User: The target is acylphosphatase from Bacteroidota.

Target sequence: MTKNIIIRVYGRVQGVGFRYYTREMAIKSGITGYVSNEADGSVYIEAEGAQEQLDVFIRLCKEGPARAIVTDFRKFEGTLMNYSSFRIK

Starting minibinder: SNYTLPPTEARELVMDMVESVEDAAEKYRGSPKAREEIKKLFRDFFRENGLEENPKLREQIVKGLEEELSEEGKEIMEEVLKEMGLR

The predicted pose of the binder on its target:
Amino acid sequence: MTKNIIIRVYGRVQGVGFRYYTREMAIKSGITGYVSNEADGSVYIEAEGAQEQLDVFIRLCKEGPARAIVTDFRKFEGTLMNYSSFRIK
Amino acid sequence: SNYTLPPTEARELVMDMVESVEDAAEKYRGSPKAREEIKKLFRDFFRENGLEENPKLREQIVKGLEEELSEEGKEIMEEVLKEMGLR
Repeated sequence: MTKNIIIRVYGRVQGVGFRYYTREMAIKSGITGYVSNEADGSVYIEAEGAQEQLDVFIRLCKEGPARAIVTDFRKFEGTLMNYSSFRIK
Repeated sequence: SNYTLPPTEARELVMDMVESVEDAAEKYRGSPKAREEIKKLFRDFFRENGLEENPKLREQIVKGLEEELSEEGKEIMEEVLKEMGLR
């Protein structure tokens, strides 16, 4: 069963390769959706996949790329959008 | 300084910057401000990632950017590098 989740990542997370890292992790985990930088300095992610794939993806996003410092990580249930790929926006 | 990044980390940083430049180019398409906005992105990127004080890392990252940026993006980057005294 495909689920949609919304993730908001806070900390030193913009300008450190986070969006590209996220897309690469999504591709490896079989996740569709998108990632974007938000005006408040956070990174916003929508992710769709099976629960098991999402669990792997969430763990990878919490870690982030080496230059990131993740200070807060918030996860919410979202509405299924049926994304066909994972994009940087 | 005198270090480089592992290839995967360097590519993450390079591609995130390429996407930022492409986003700004699209956002400001047709605007006289586009070039200056992209120059700000390059200046901030070089400063925030320690590229002013680490010549080996700078060389690694700039090479990666040259492989991925458009011709116009490379031209703007070269201008910024010269303005910052890095080339």

Expert: Every structure and binding effect discussed here is predicted rather than measured.

User: What does D23→K do in the binder?

Expert: It gives a predicted loss. D23, on helix 1, forms a salt bridge with the target's R19, and lysine would put like charges together. That is a plausible cause, but the candidate has no reliable bound structure to confirm it. The starting design remains the parent.

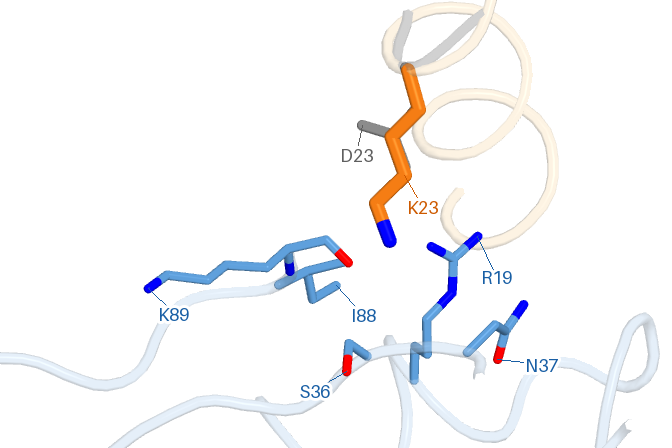
D23→K laid onto the parent's pose near target R19, I88 and K89, with the old side chain gray, the new one orange and target residues blue. These views use one predicted model apiece and draw its polar contacts as dashes; a bond that most other predictions lack is treated as absent in the text.

User: What about E9→D?

Expert: A loss is predicted. E9, also on helix 1, rests against the target's A66. Aspartate keeps the charge but may be too short to reach, though this candidate's placement is uncertain.

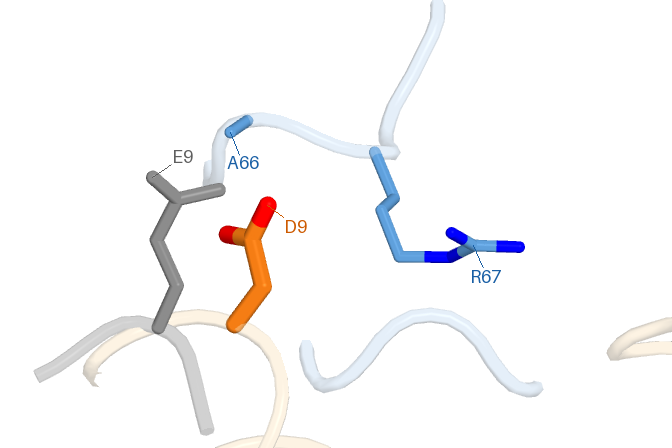
E9→D beside target A66 and R67.

User: And S20→Q?

Expert: This is a predicted loss. S20 on helix 1 hydrogen-bonds to the target's R19. No dependable complex emerges with glutamine, whose extra length may not suit that spacing.

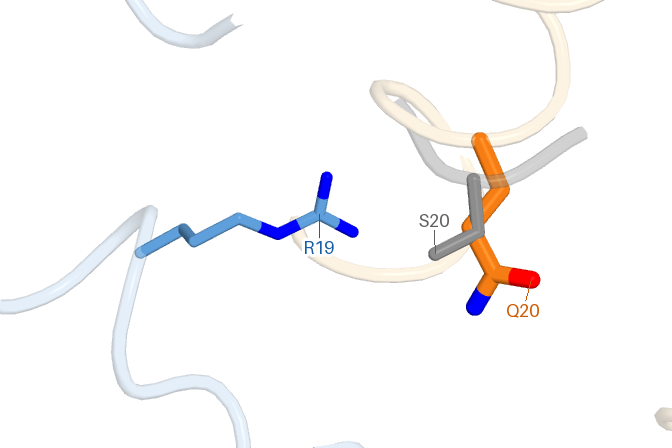
S20→Q with target R19.

User: How does N49→E fare, on helix 2?

Expert: It comes out as a predicted loss. N49 hydrogen-bonds to the target's R67. Although an acid could pair with arginine, this candidate cannot be placed with confidence, so its contacts are unknown.

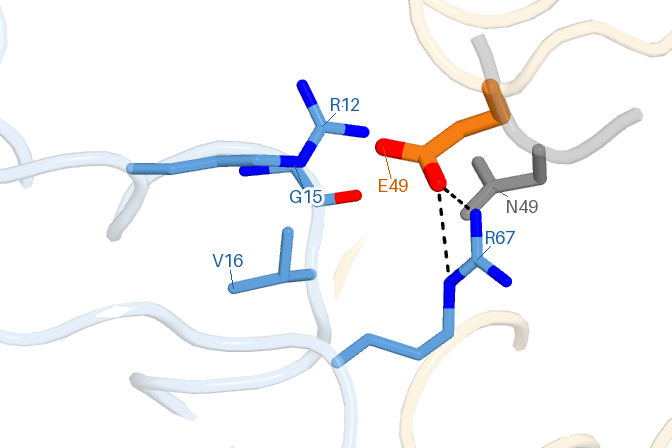
N49→E among target R12, G15, V16 and R67.

User: What happens with E48→G?

Expert: It brings a predicted gain and becomes the parent. Position 48 on helix 2 bonds to the target's R12 through its own backbone, so glycine keeps that hydrogen bond. Elsewhere, binder D16 adds hydrogen bonds to the backbone of target F18 and, through its own backbone, to target R19. Removing the side chain may let the binder settle more snugly.

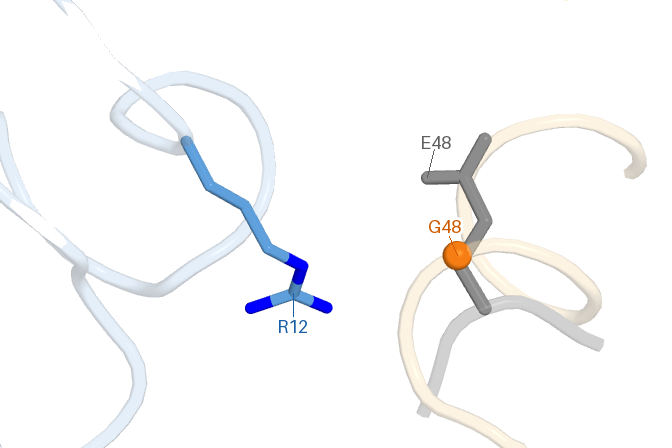
E48→G next to target R12.

User: And E12→Y, on helix 1?

Expert: The predicted gain is large. Glutamate lies against the target's Y20 and Y21; tyrosine keeps both neighbours and also reaches target E24. An aromatic ring probably covers this tyrosine-rich helical surface better than a charged group does.

Other contacts shift too. Binder Y3 gains a hydrogen bond to target R67, binder L5 settles against that arginine, and binder E9 meets target P65, while binder N49 gives up its earlier bond to R67. The parent now carries E12→Y + E48→G.

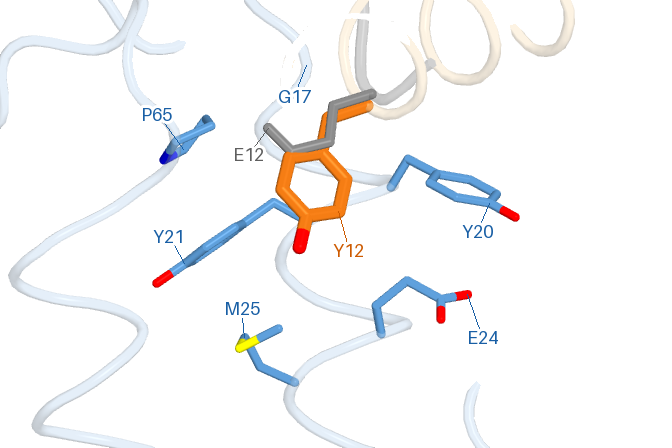
E12→Y with target Y20, Y21, E24 and M25.

User: Does E52→D matter?

Expert: Predicted binding is essentially unchanged. Neither acid at this binder loop position keeps a lasting contact with the target, and the parent retains E52.

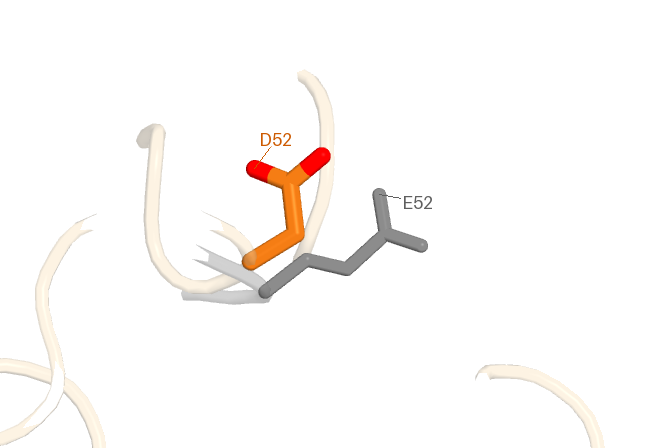
E52→D, with no target residue near enough to draw.

User: What about D16→Q?

Expert: That produces a large predicted loss. From helix 1, D16 hydrogen-bonds to the backbone of target G17 and F18, nestles against G17 and R19, and holds R19 through a salt bridge and a backbone hydrogen bond. Glutamine is longer and neutral, so it probably cannot reproduce this arrangement. Its own binding geometry is unresolved.

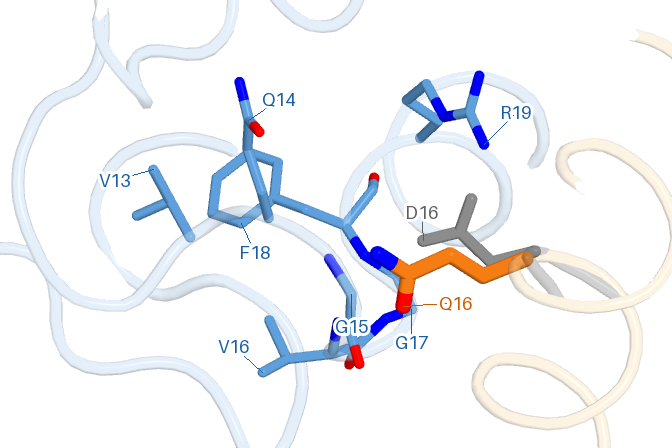
D16→Q laid onto the parent's pose near target G17, F18 and R19.

User: What does N49→Y do?

Expert: A large loss is predicted. In this parent, N49 hydrogen-bonds to the backbone of target G15, while its own backbone bonds to target R67. Tyrosine may be too bulky beside the G15 loop, though there is no trustworthy pose to check.

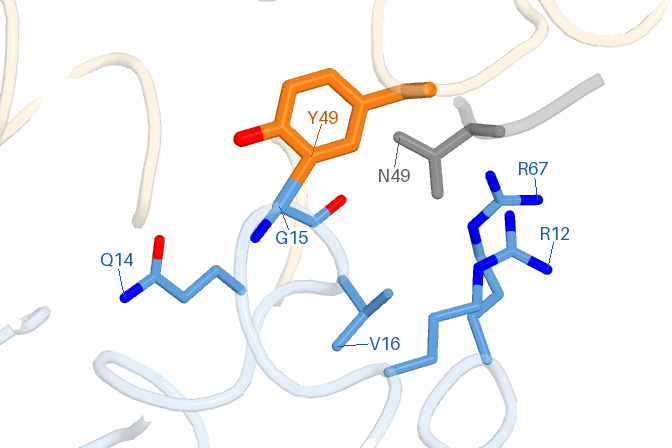
N49→Y near target R12, G15 and R67.

User: And N49→E, on this parent?

Expert: Here it gives a large predicted loss. Glutamate keeps the backbone bond to target R67 and lies against target R12, forming a salt bridge, while binder D16 adds a bond to the backbone of target R19. However, the bond to target G15 disappears, as does binder Y3's bond to R67. The new charge pair apparently cannot make up for them.

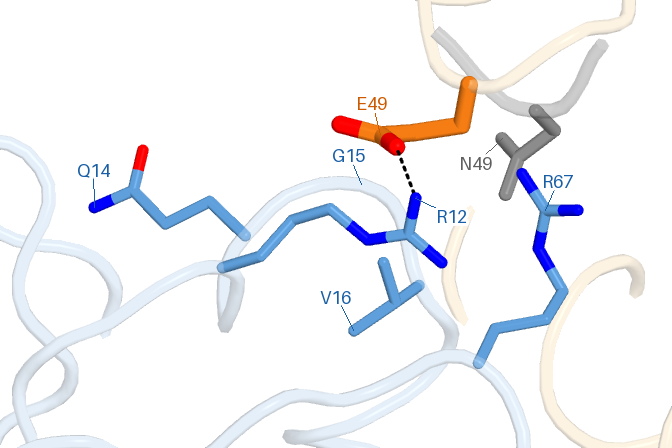
N49→E with target R12, Q14, G15 and R67.

User: How about N49→V?

Expert: Valine also brings a large predicted loss. The backbone bond to target R67 survives, but this side chain cannot hydrogen-bond to target G15, and binder L5 loses touch with R67. Together, the substitutions here suggest that the site prefers asparagine's compact, neutral amide.

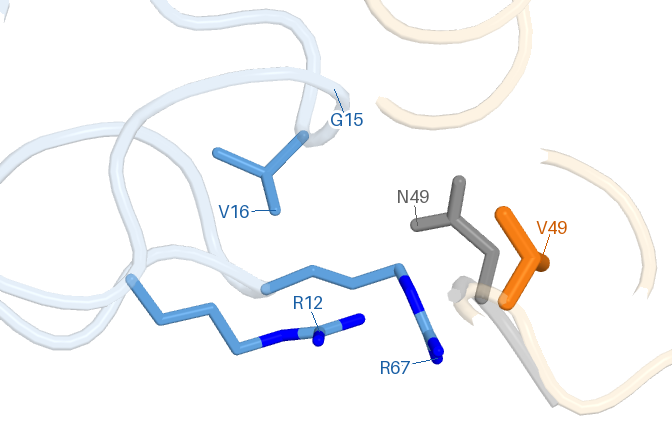
N49→V beside target G15, V16 and R67.

User: What comes of D23→Y?

Expert: The result is a predicted loss. The salt bridge to target R19 goes, and tyrosine finds no stable contact in exchange. As with lysine, losing the negative charge is a likely cause.

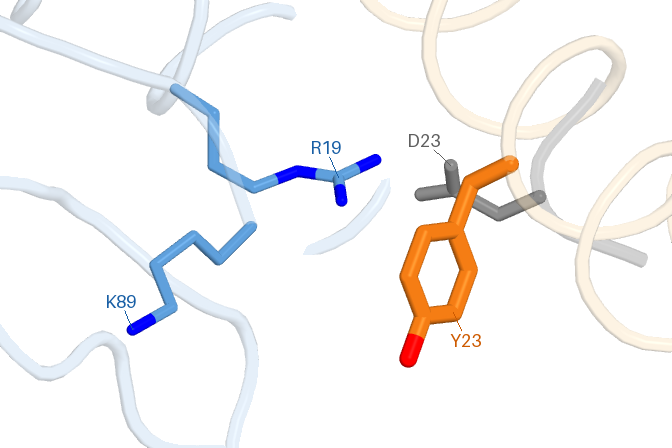
D23→Y near target R19 and K89.

User: And Y3→E?

Expert: The prediction is about level with the parent, which keeps Y3. This loop residue's hydrogen bond to target R67 vanishes, and glutamate makes no persistent contact. Binder R11 gains a hydrogen bond to target Y20, which may compensate, or the Y3 bond may simply matter little.

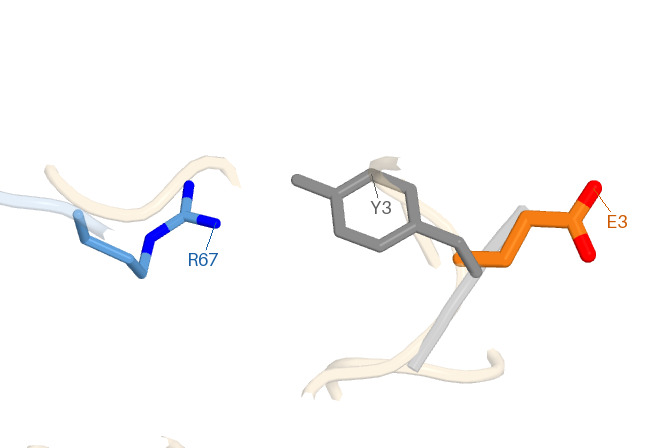
Y3→E with target R67.

User: How does L13→Y fare?

Expert: It suffers a large predicted loss. L13 on helix 1 fits against the target's V16 and R67. The larger, more polar tyrosine may crowd that space, but the complex is too uncertain to show how.

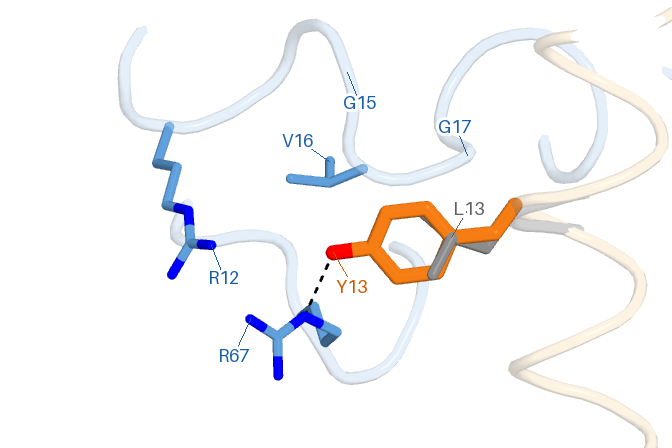
L13→Y among target G15, V16, G17 and R67.

User: What about D16→S?

Expert: The predicted loss is large, and no convincing bound arrangement emerges. Serine cannot form the salt bridge with target R19 and is probably too short to replace aspartate's bonds to the backbone of target G17 and F18.

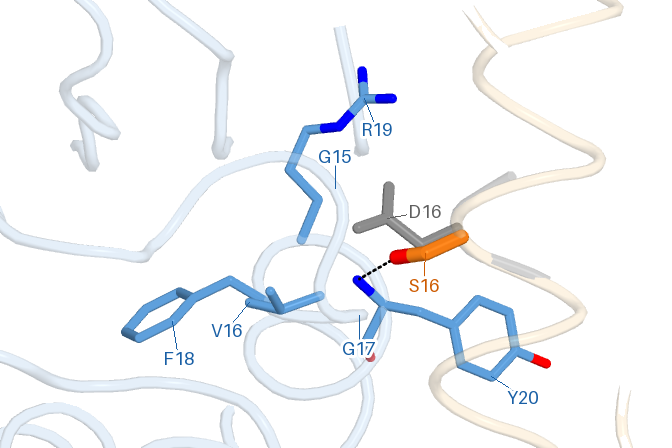
D16→S near target G17, F18 and R19.

User: What does E19→I do?

Expert: It yields a predicted gain. Both residues at this helix 1 position touch the target's I88, so no new partner explains the difference. Isoleucine presumably suits that nonpolar neighbour better than a charged side chain does. The substitution joins E12→Y + E48→G in the parent.

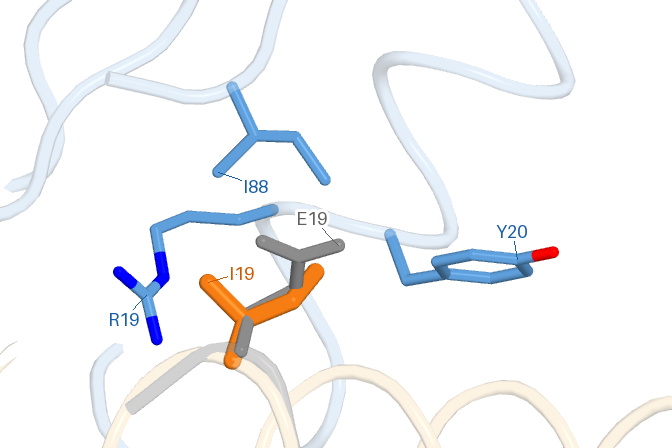
E19→I with target R19, Y20 and I88.

User: And E9→Q?

Expert: No appreciable change is predicted, so E9 stays. Glutamine still touches target A66 and hydrogen-bonds to its backbone, though contact with target P65 drops away. Alongside the aspartate result on the starting design, this suggests that length matters more than charge here.

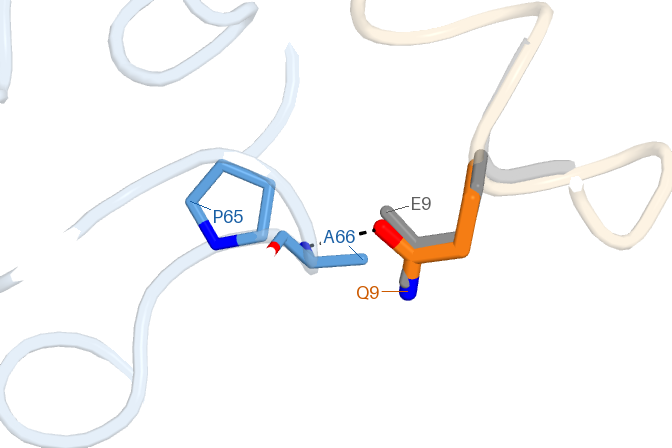
E9→Q beside target P65 and A66.

User: What happens with D16→E?

Expert: It leads to a predicted loss. Glutamate still lies against target G17 and R19 and keeps the salt bridge, but it bonds to the target backbone at R19 and Y20 instead of G17 and F18. The retained charge may explain why the loss is milder than with glutamine or serine on the previous parent, while the added length seems to displace the carboxylate.

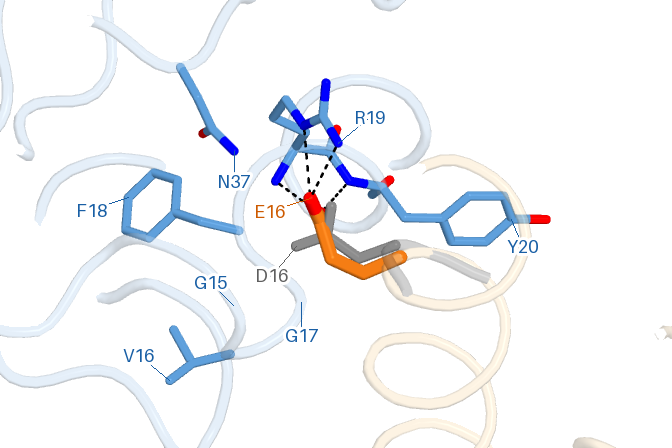
D16→E among target G17, F18, R19 and Y20.

User: Which design is best overall?

Expert: The candidate carrying E12→Y + E19→I + E48→G, with a large predicted gain over the start and a confidently modelled interface.

Its sequence: SNYTLPPTEARYLVMDMVISVEDAAEKYRGSPKAREEIKKLFRDFFRGNGLEENPKLREQIVKGLEEELSEEGKEIMEEVLKEMGLR

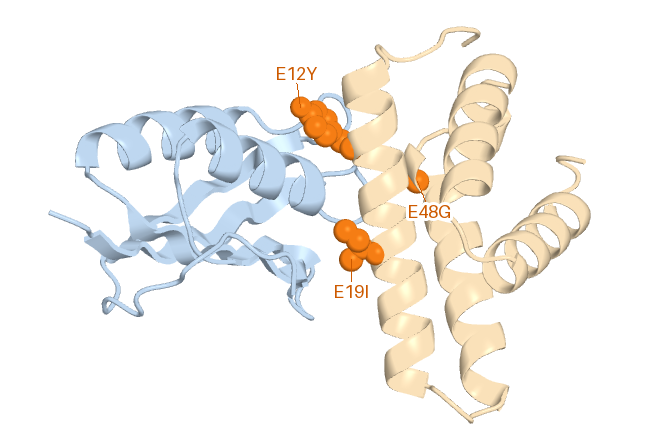
The whole final complex, with the target pale blue, the binder pale orange and the substitutions E12→Y + E19→I + E48→G as orange spheres.

User: What does this target want from a binder?

Expert: The predictions favor a precise fit around the target's G15 to R19 stretch. On the binder, that means aspartate at 16 for backbone hydrogen bonds and a salt bridge, asparagine at 49 to bond to target G15, and leucine at 13 against target V16 and R67.

Around that core, they favor tyrosine at 12 against target Y20, Y21 and E24, a nonpolar side chain at 19 beside target I88, and glycine at 48, where the backbone makes the contact. Binder position 20 prefers serine to glutamine, and position 9 accepts glutamate or glutamine. Aspartate at 23 is favored over lysine or tyrosine, although its salt bridge is not among the final design's modelled contacts. The binder's loop positions 3 and 52 tolerate the substitutions tried.

The predictions argue against lengthening or neutralizing binder D16, putting a bulky ring at 13 or 49, shortening the side chain at 9, or trading the amide at 49 for an acid or a nonpolar group, even when a new salt bridge forms.